# Two Helices on a Leucine-Rich Face: Binding a DUF4160 Domain

The target is a bacterial protein containing a DUF4160 domain, a "domain of unknown function". The binder is a 64-residue minibinder that meets it with two helices. Every structure here, and every judgement of better or worse binding, comes from computation and not from an experiment.

Target sequence: MKRGDPYNRGQTFRKQPLLRFLLMPNLSSFYGIKITMNYNDHNPPRIHAEYQDYEAIIMIQTGEVCGQMPKRGLNLIWEWLDLHQSELLENWENARQRKPLNRIDPLP

Starting binder sequence: ERLREILEFYYRHYPDMREYYYRFLEDGGSEEEFREAFREVFRYFGFEEAAEEFFRIFIEEVNQ

The predicted pose of the binder on its target:
């Protein structure tokens, strides 16, 4: 039975609220890495990173990693994080206050 | 000041809202359903009073 294929359930875009779509804005992209911040995440301040098929959460203030990420990706993310920690913390506070988040320059 | 804040919010999110709208319509959604979703977003960010005016602006812009 065709409709019983569980792998096609995620294609009904109409069921995803616009608000939910907007609550994970992209803050930066560099070297195949996509950085987002979720309005609904809890403390401590954190970002989400996607690289190839890997996903990880990185704590903004400590650099601690939750999830899976190759070392090459982590090194790039940590370098970028060191450059933009104050901007990321400002975005974190904006997210708590339901304010728009600012894009951040990519790693040069 | 208030208008500048709303404009910054609107244009920061416009590309994502436009992408969502096109895919929403392809999936059988209606403009009326989207209007309610659009208002929900403005309400969440504290700009509900501007939702109807900016909805009209949004629809004009995506039809360009």

The target offers a greasy helical surface, including F13, L18, L19, F21, L22 and L23, with R14 among them. Around it lie loop residues such as Q16, P17, Y39, R98 and P100.

On the binder's helix 1, M17 rests on L22, while Y20 covers F13, Q16, P17, L18 and F21 and hydrogen-bonds to the backbone of Q16 and L18. R23 touches F13, F24 lies against R14, and D27 hydrogen-bonds to the backbone of F13 and R14. On helix 2, E33 forms a salt bridge with R14. F34 and A37 sit on L18, V41 nestles among L18, L19 and L22, and E40 contacts L19. Y44 reaches L19, L23 and R98, and F45 meets Y39 and R98.

Each candidate below changes the best design so far, and replaces it only if it is predicted to bind better.

## The middle of helix 2

The first candidate is A37Q. A37 is a small side chain on helix 2 whose only contact is with the target's L18.

A37Q: a better binder, by prediction, and the new best design so far. Q37 now packs against P17 and hydrogen-bonds to the backbone of L18, while M17 gains contact with L18. A likely reason is that a longer, polar side chain can reach a backbone group that alanine cannot.

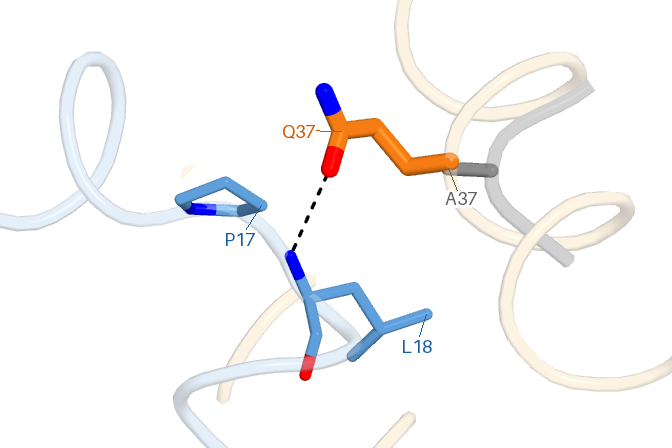
A37Q with target residues P17 and L18; the old side chain is gray, the new one orange and the target's residues blue. The close-ups each come from a single predicted structure, whose polar contacts are dashed; only those that persist from model to model count as bonds in the text.

## Helix 1 and the turn after it

The next candidate combines D16V, D27H and G28Q. D16, on helix 1, lies only at the margin of F21, L22 and R103. D27, near the helix's end, packs against G10 and R14, and G28, in the following loop, just grazes R14.

The verdict is neutral for predicted binding, so the best design so far stays. V16 gains contact with L22, H27 touches F13 and R14, and Q28 finds no lasting partner. H13 picks up L22 as M17 loses it. These gains and losses may offset one another, but the three mutations cannot be separated.

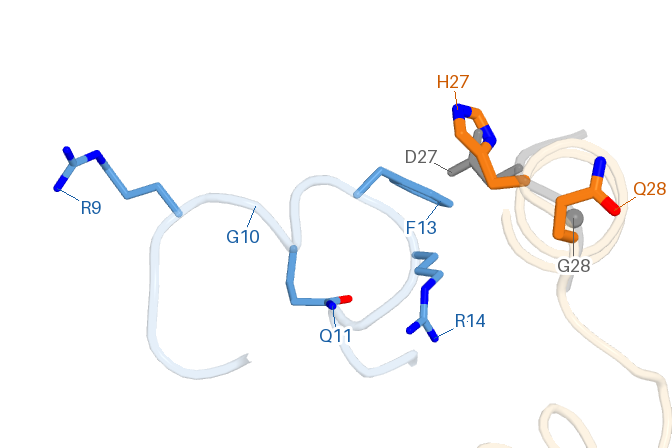
D27H and G28Q, with target residues including F13 and R14.

Y20I comes next. Y20 sits mid-helix 1, packing on F13, P17, L18 and F21 and hydrogen-bonding to the backbone of F13, Q16 and L18.

The model says Y20I leaves binding about where it was, and the mutation is not carried forward. I20 keeps P17, L18 and F21 but loses the hydrogen bonds, and the binder shifts in its modelled position. F24 moves from R14 to P17, and R12 loses its hydrogen bond to the backbone of L101. Isoleucine is still greasy, which may preserve enough of the contact with this surface.

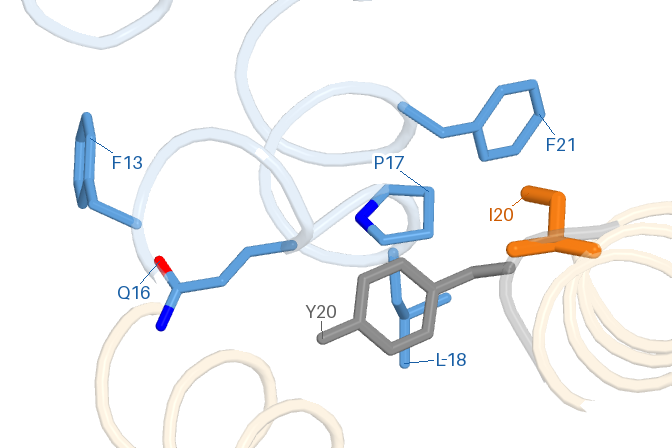
Y20I beside target residues F13, Q16, P17, L18 and F21.

G28A adds a single methyl group in the loop, where G28 has only slight contact with R14.

A quick pass on G28A seems to hurt predicted binding, and badly; the best design so far is kept. The model no longer settles on a trustworthy bound arrangement. The contacts do not explain this, especially as the larger Q28 was tolerated alongside two other mutations.

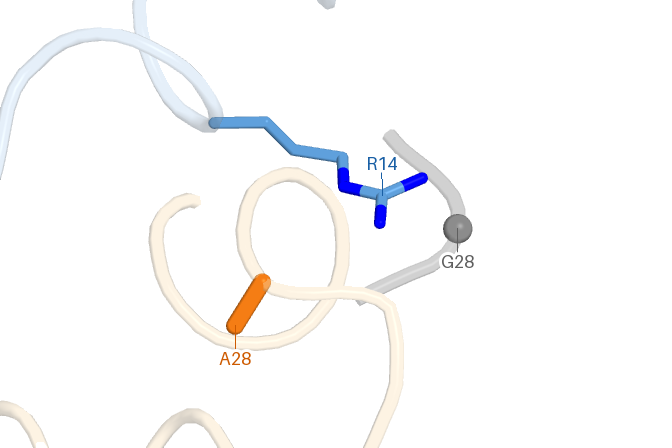
G28A laid onto the earlier design's pose, with target residue R14.

## The leucine patch and the P100 edge

V41R changes a helix 2 residue that packs against three target leucines, L18, L19 and L22.

Against the target, the V41R variant is predicted to perform far worse than the best design so far, and it is dropped. No dependable bound pose emerges. Arginine is long and charged, so it probably suits a pocket lined with leucines poorly.

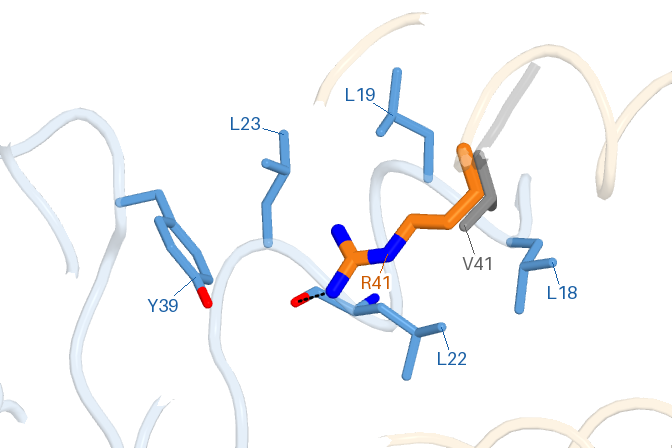
V41R with target residues L18, L19, L22, L23 and Y39.

L25R changes a helix 1 residue with no steady contact with the target.

This mutant classifies as affinity-neutral in the prediction, and the best design so far stands. R25 also finds no steady partner, though R12 loses its hydrogen bond to the backbone of L101. A side chain that does not touch the target probably has little direct say in binding.

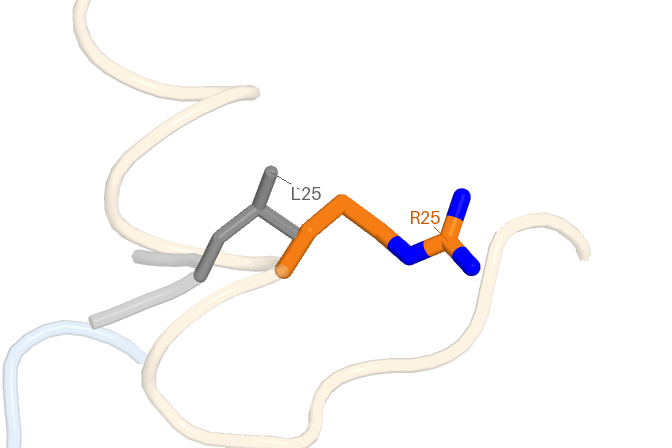
L25R, with no target residue close enough to be drawn.

Another candidate joins R12K, Q37I and V41L. R12, near the start of helix 1, packs on P100 and hydrogen-bonds to the backbone of L101, but lies close to R103, which carries the same charge. Q37 touches P17 and bonds to the backbone of L18, and V41 fills the leucine patch.

Together they make a much worse binder, by prediction, and none is kept. The modelled pose cannot be trusted, so there are no new contacts to read. I37 cannot make the side-chain hydrogen bond that Q37 makes, which may contribute, but the share of each mutation is unknown.

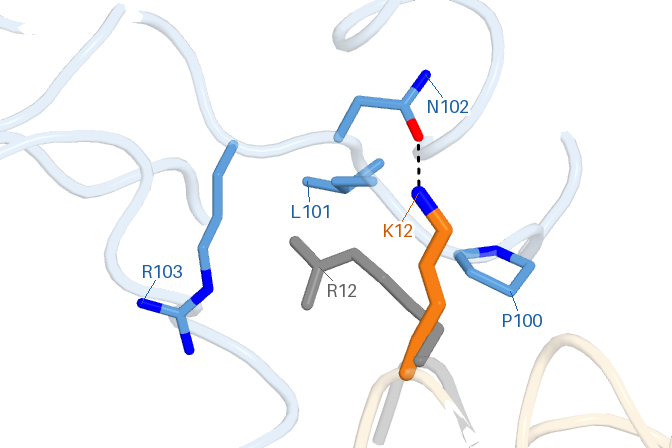
R12K near target residues P100, L101, N102 and R103.

The same edge of helix 1 is changed by R12D, H13W and D16A. R12 has the contacts just described, H13 lies loosely near L22, Y39 and P100, and D16 is marginal to F21, L22 and R103.

The verdict is strongly stabilizing for predicted binding, and all three mutations are carried forward. D12 forms a salt bridge with K99 and packs on P100. W13 spreads across L22, Y39, K99 and P100, while A16 remains marginal. Nearby, E19 gains contact with F21 and a salt bridge with R103, and Y44 hydrogen-bonds to R98, though F45 loses Y39. Acidic residues facing a basic edge, plus a broad aromatic surface, plausibly explain the gain, but no single mutation can claim it.

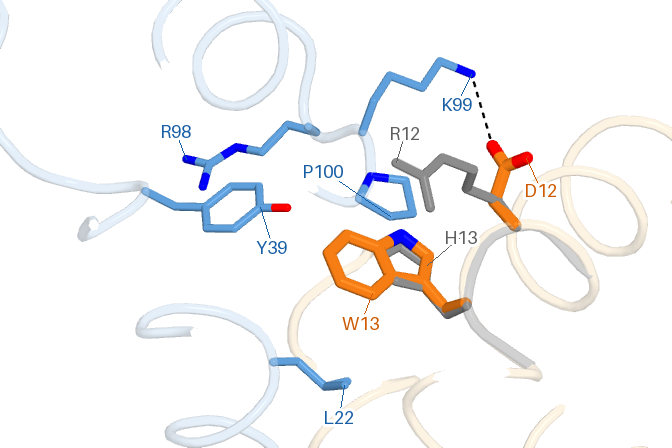
R12D and H13W, with the old binder laid onto the new pose and target residues L22, Y39, R98, K99 and P100.

## Positions 37, 40 and 41

Q37N shortens the side chain that packs on P17 and L18 and hydrogen-bonds to the backbone of L18.

The model says Q37N strengthens the predicted interface with the target, and it joins the best design so far. N37 keeps the hydrogen bond and the packing on L18 but gives up P17. The backbone of G28 now hydrogen-bonds to R14, and E40 packs on L19. The shorter amide may fit more neatly, though the contacts at position 37 alone do not show why it wins.

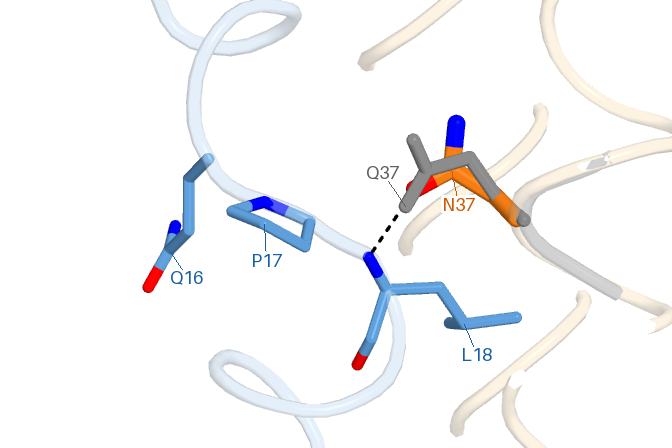
Q37N with target residues Q16, P17 and L18.

E40L replaces an acidic residue on helix 2 that packs against L19.

A quick pass on E40L seems binding-neutral in the prediction, so E40 remains. L40 turns to Q16, N37 gains P17 and F45 gains R98, while Y20 loses F13 and its hydrogen bonds to the backbone of Q16 and L18. The new contacts may make up for the lost ones.

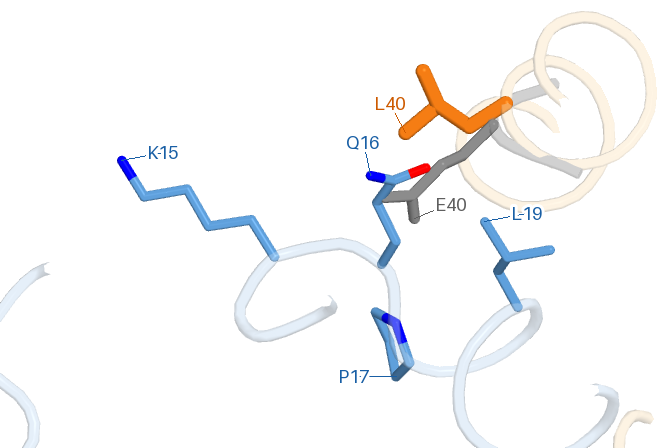
E40L with target residues K15, Q16, P17 and L19.

V41Y puts a large aromatic ring where valine packs on L18, L19 and L22.

This variant is predicted to perform far worse than the best design so far, and V41 stays. Y41 still packs on L18 and L22 but loses L19. M17 loses both L18 and L22, and Y44 loses its hydrogen bond to R98. The bulk of tyrosine probably crowds its neighbors.

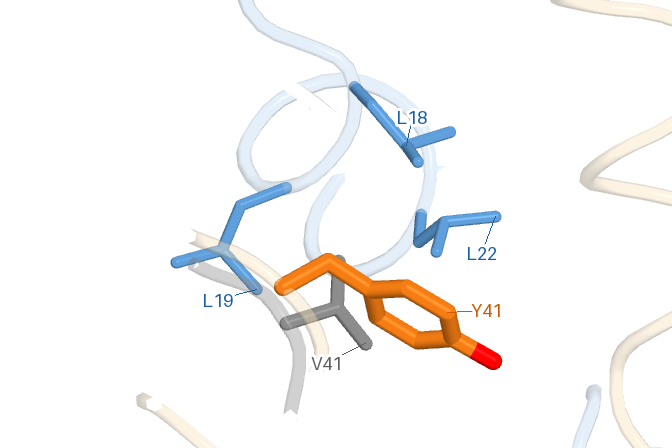
V41Y with target residues L18, L19 and L22.

## Aromatics across both helices

One candidate combines Y20F, N37Q and F38W. Y20 packs on F13, P17, L18 and F21 and hydrogen-bonds to the backbone of Q16 and L18. N37 packs on L18 and bonds to its backbone, and F38 only skims L18.

The prediction classes this mutant as affinity-reducing, and the best design so far is unchanged. F20 keeps the greasy contacts and adds Q16, but without its hydroxyl it cannot make the hydrogen bonds. Q37 keeps its bond to L18 and regains P17, and W38 is as marginal as F38. E40 loses L19 and Y44 loses its bond to R98. The blame cannot be divided among the three.

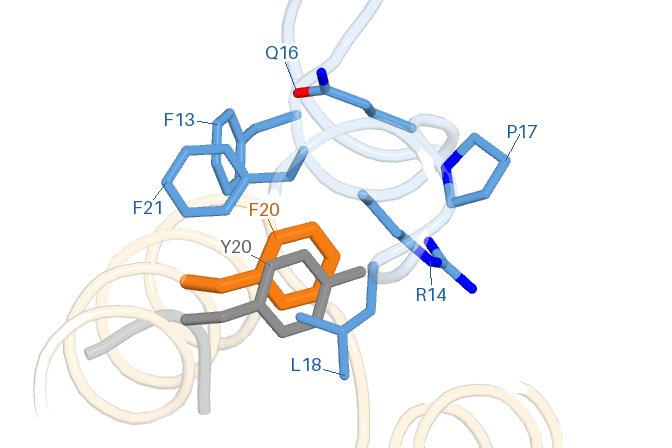
Y20F with target residues F13, R14, Q16, P17, L18 and F21.

The next combines D27Q, F34W and F45D. D27 packs on T12 and R14 and hydrogen-bonds to T12 and to the backbone of F13 and R14. F34 packs on L18, and F45 lies lightly against L23 and R98.

Together: a far worse binder, by prediction, and all three are set aside. The model offers no reliable pose. D27Q removes a negative charge beside R14, which may matter, but the combination hides each mutation's effect.

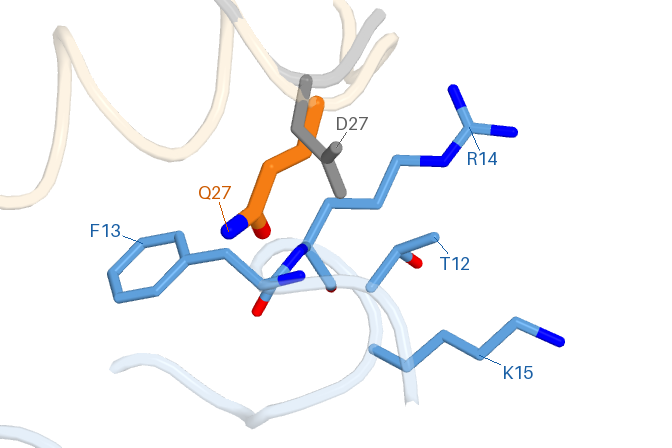
D27Q laid onto the earlier design's pose, with target residues T12, F13, R14 and K15.

F34W is now tried alone, at the helix 2 position that packs on L18.

The verdict is strongly destabilizing for predicted binding, and F34 is retained. W34 packs on F21 instead, and the whole binder adopts a different pose. Tryptophan is probably too large for the space phenylalanine fills.

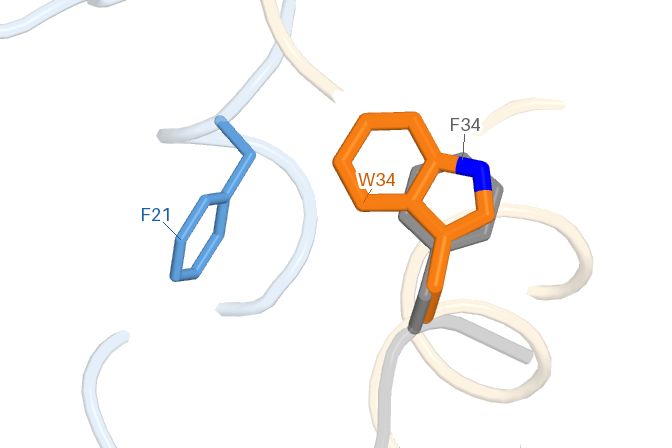
F34W, with the old binder laid onto the new pose and target residue F21.

## Around the rim

E40Q removes the charge from the residue packing on L19 while keeping nearly the same size.

The model says E40Q leaves the predicted interface essentially as strong as before; E40 stays. Q40 makes only slight contact with P17 and L19, while F45 gains R98. The charge itself is probably not essential here.

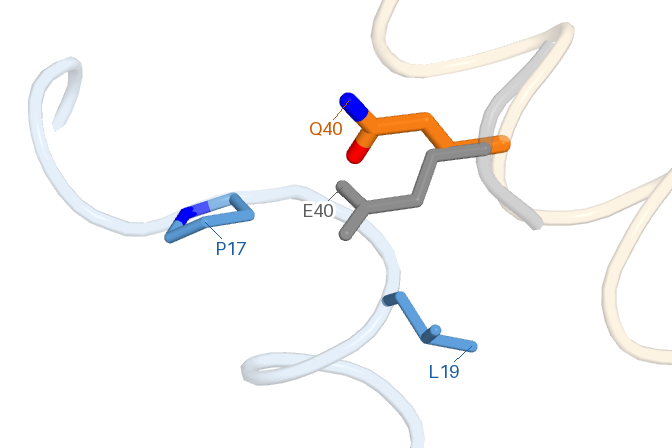
E40Q with target residues P17 and L19.

Y20V trims the central tyrosine, with its broad packing and its bonds to the backbone of Q16 and L18, down to a small greasy side chain.

A quick pass on Y20V seems to hurt predicted binding severely, and Y20 is kept. V20 still touches F13, L18 and F21 but loses P17 and the hydrogen bonds. E19 also loses F21, and Y44 loses its bond to R98. Valine is probably too small to cover this surface.

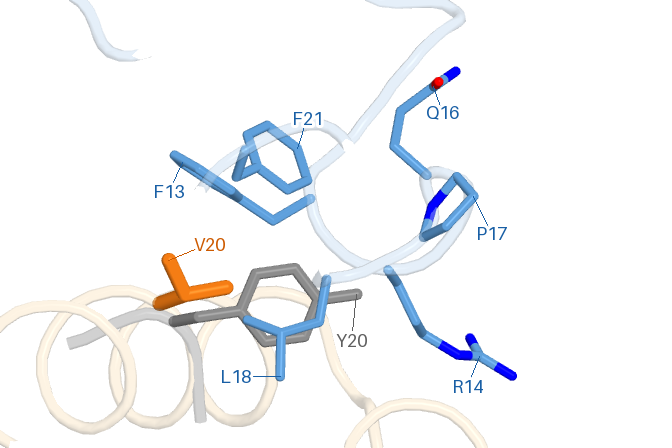
Y20V with target residues F13, R14, Q16, P17, L18 and F21.

F24K exchanges an aromatic ring lying on R14 for a positively charged chain.

The F24K variant is predicted to perform on par with the best design so far, and is not adopted. K24 finds no steady partner, as might be expected beside another positive charge. Y20 loses F13 and its backbone hydrogen bonds, but N37 gains P17, F45 gains R98, and the backbone of Y44 hydrogen-bonds to R98.

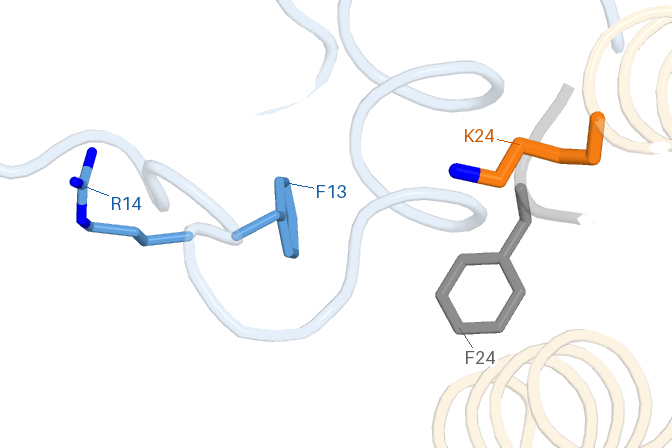
F24K with target residues F13 and R14.

Another candidate joins Y20F, F38W and F42W. Y20 has its usual packing and hydrogen bonds, F38 skims L18, and F42 has no steady contact with the target.

The mutant classifies as affinity-neutral in the prediction, so the best design so far remains. F20 keeps the greasy contacts and adds Q16 but loses the hydrogen bonds, W38 stays marginal, and W42 remains without a partner. Retained aromatic packing may be enough to hold binding level, though the mutations were not tested apart.

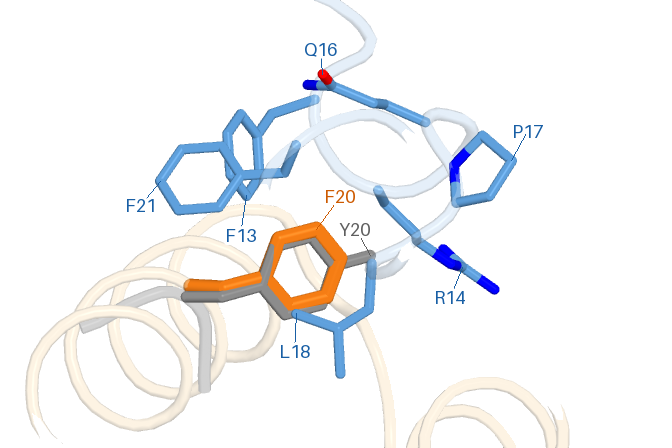
Y20F with target residues F13, R14, Q16, P17, L18 and F21.

## What this target wants from a binder

The best design overall is the one reached with Q37N. It differs from the start by R12D, H13W, D16A and A37N, and is predicted to bind far better.

Final binder sequence: ERLREILEFYYDWYPAMREYYYRFLEDGGSEEEFRENFREVFRYFGFEEAAEEFFRIFIEEVNQ

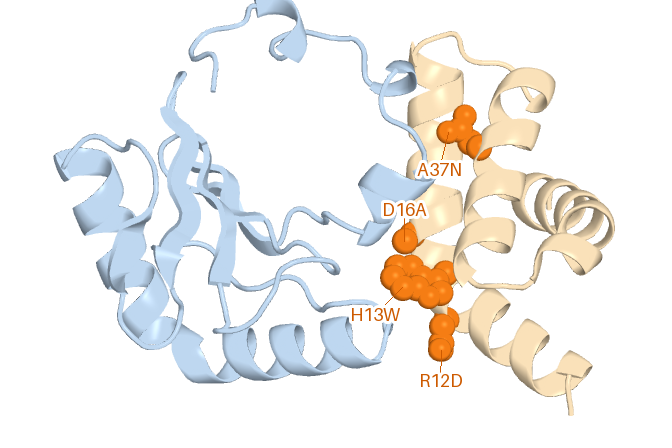
The whole final complex, with the target pale blue, the binder pale orange and the side chains that differ from the start shown as orange spheres.

The predictions favor a greasy center with polar contacts around it. At position 41, they favor valine against L18, L19 and L22: arginine and tyrosine each fare far worse, and leucine fails in a combination. At position 34, phenylalanine suits L18, while tryptophan displaces the binder.

Position 20 favors a broad side chain over F13, P17, L18 and F21. Valine is predicted to be far worse, isoleucine held level in an earlier background, and phenylalanine gave mixed results in combinations. Tyrosine's hydrogen bonds therefore look helpful at most, not clearly essential.

Position 37 favors a polar side chain that can bond to the backbone of L18, with asparagine ahead of glutamine. At the edge near K99, P100 and R103, the predictions favor D12, W13 and A16 as a set, with E19 close by; their separate worth is unknown. Near R14, E33 and D27 offer fitting negative charge, though D27 was changed only in combinations, with histidine tolerated and glutamine part of a failure.

Positions 24, 25 and 40 look forgiving. G28 calls for caution: alanine alone is predicted to be very harmful, yet glutamine passed in a combination. Above all, the predictions advise against forcing charge or extra bulk into the leucine patch.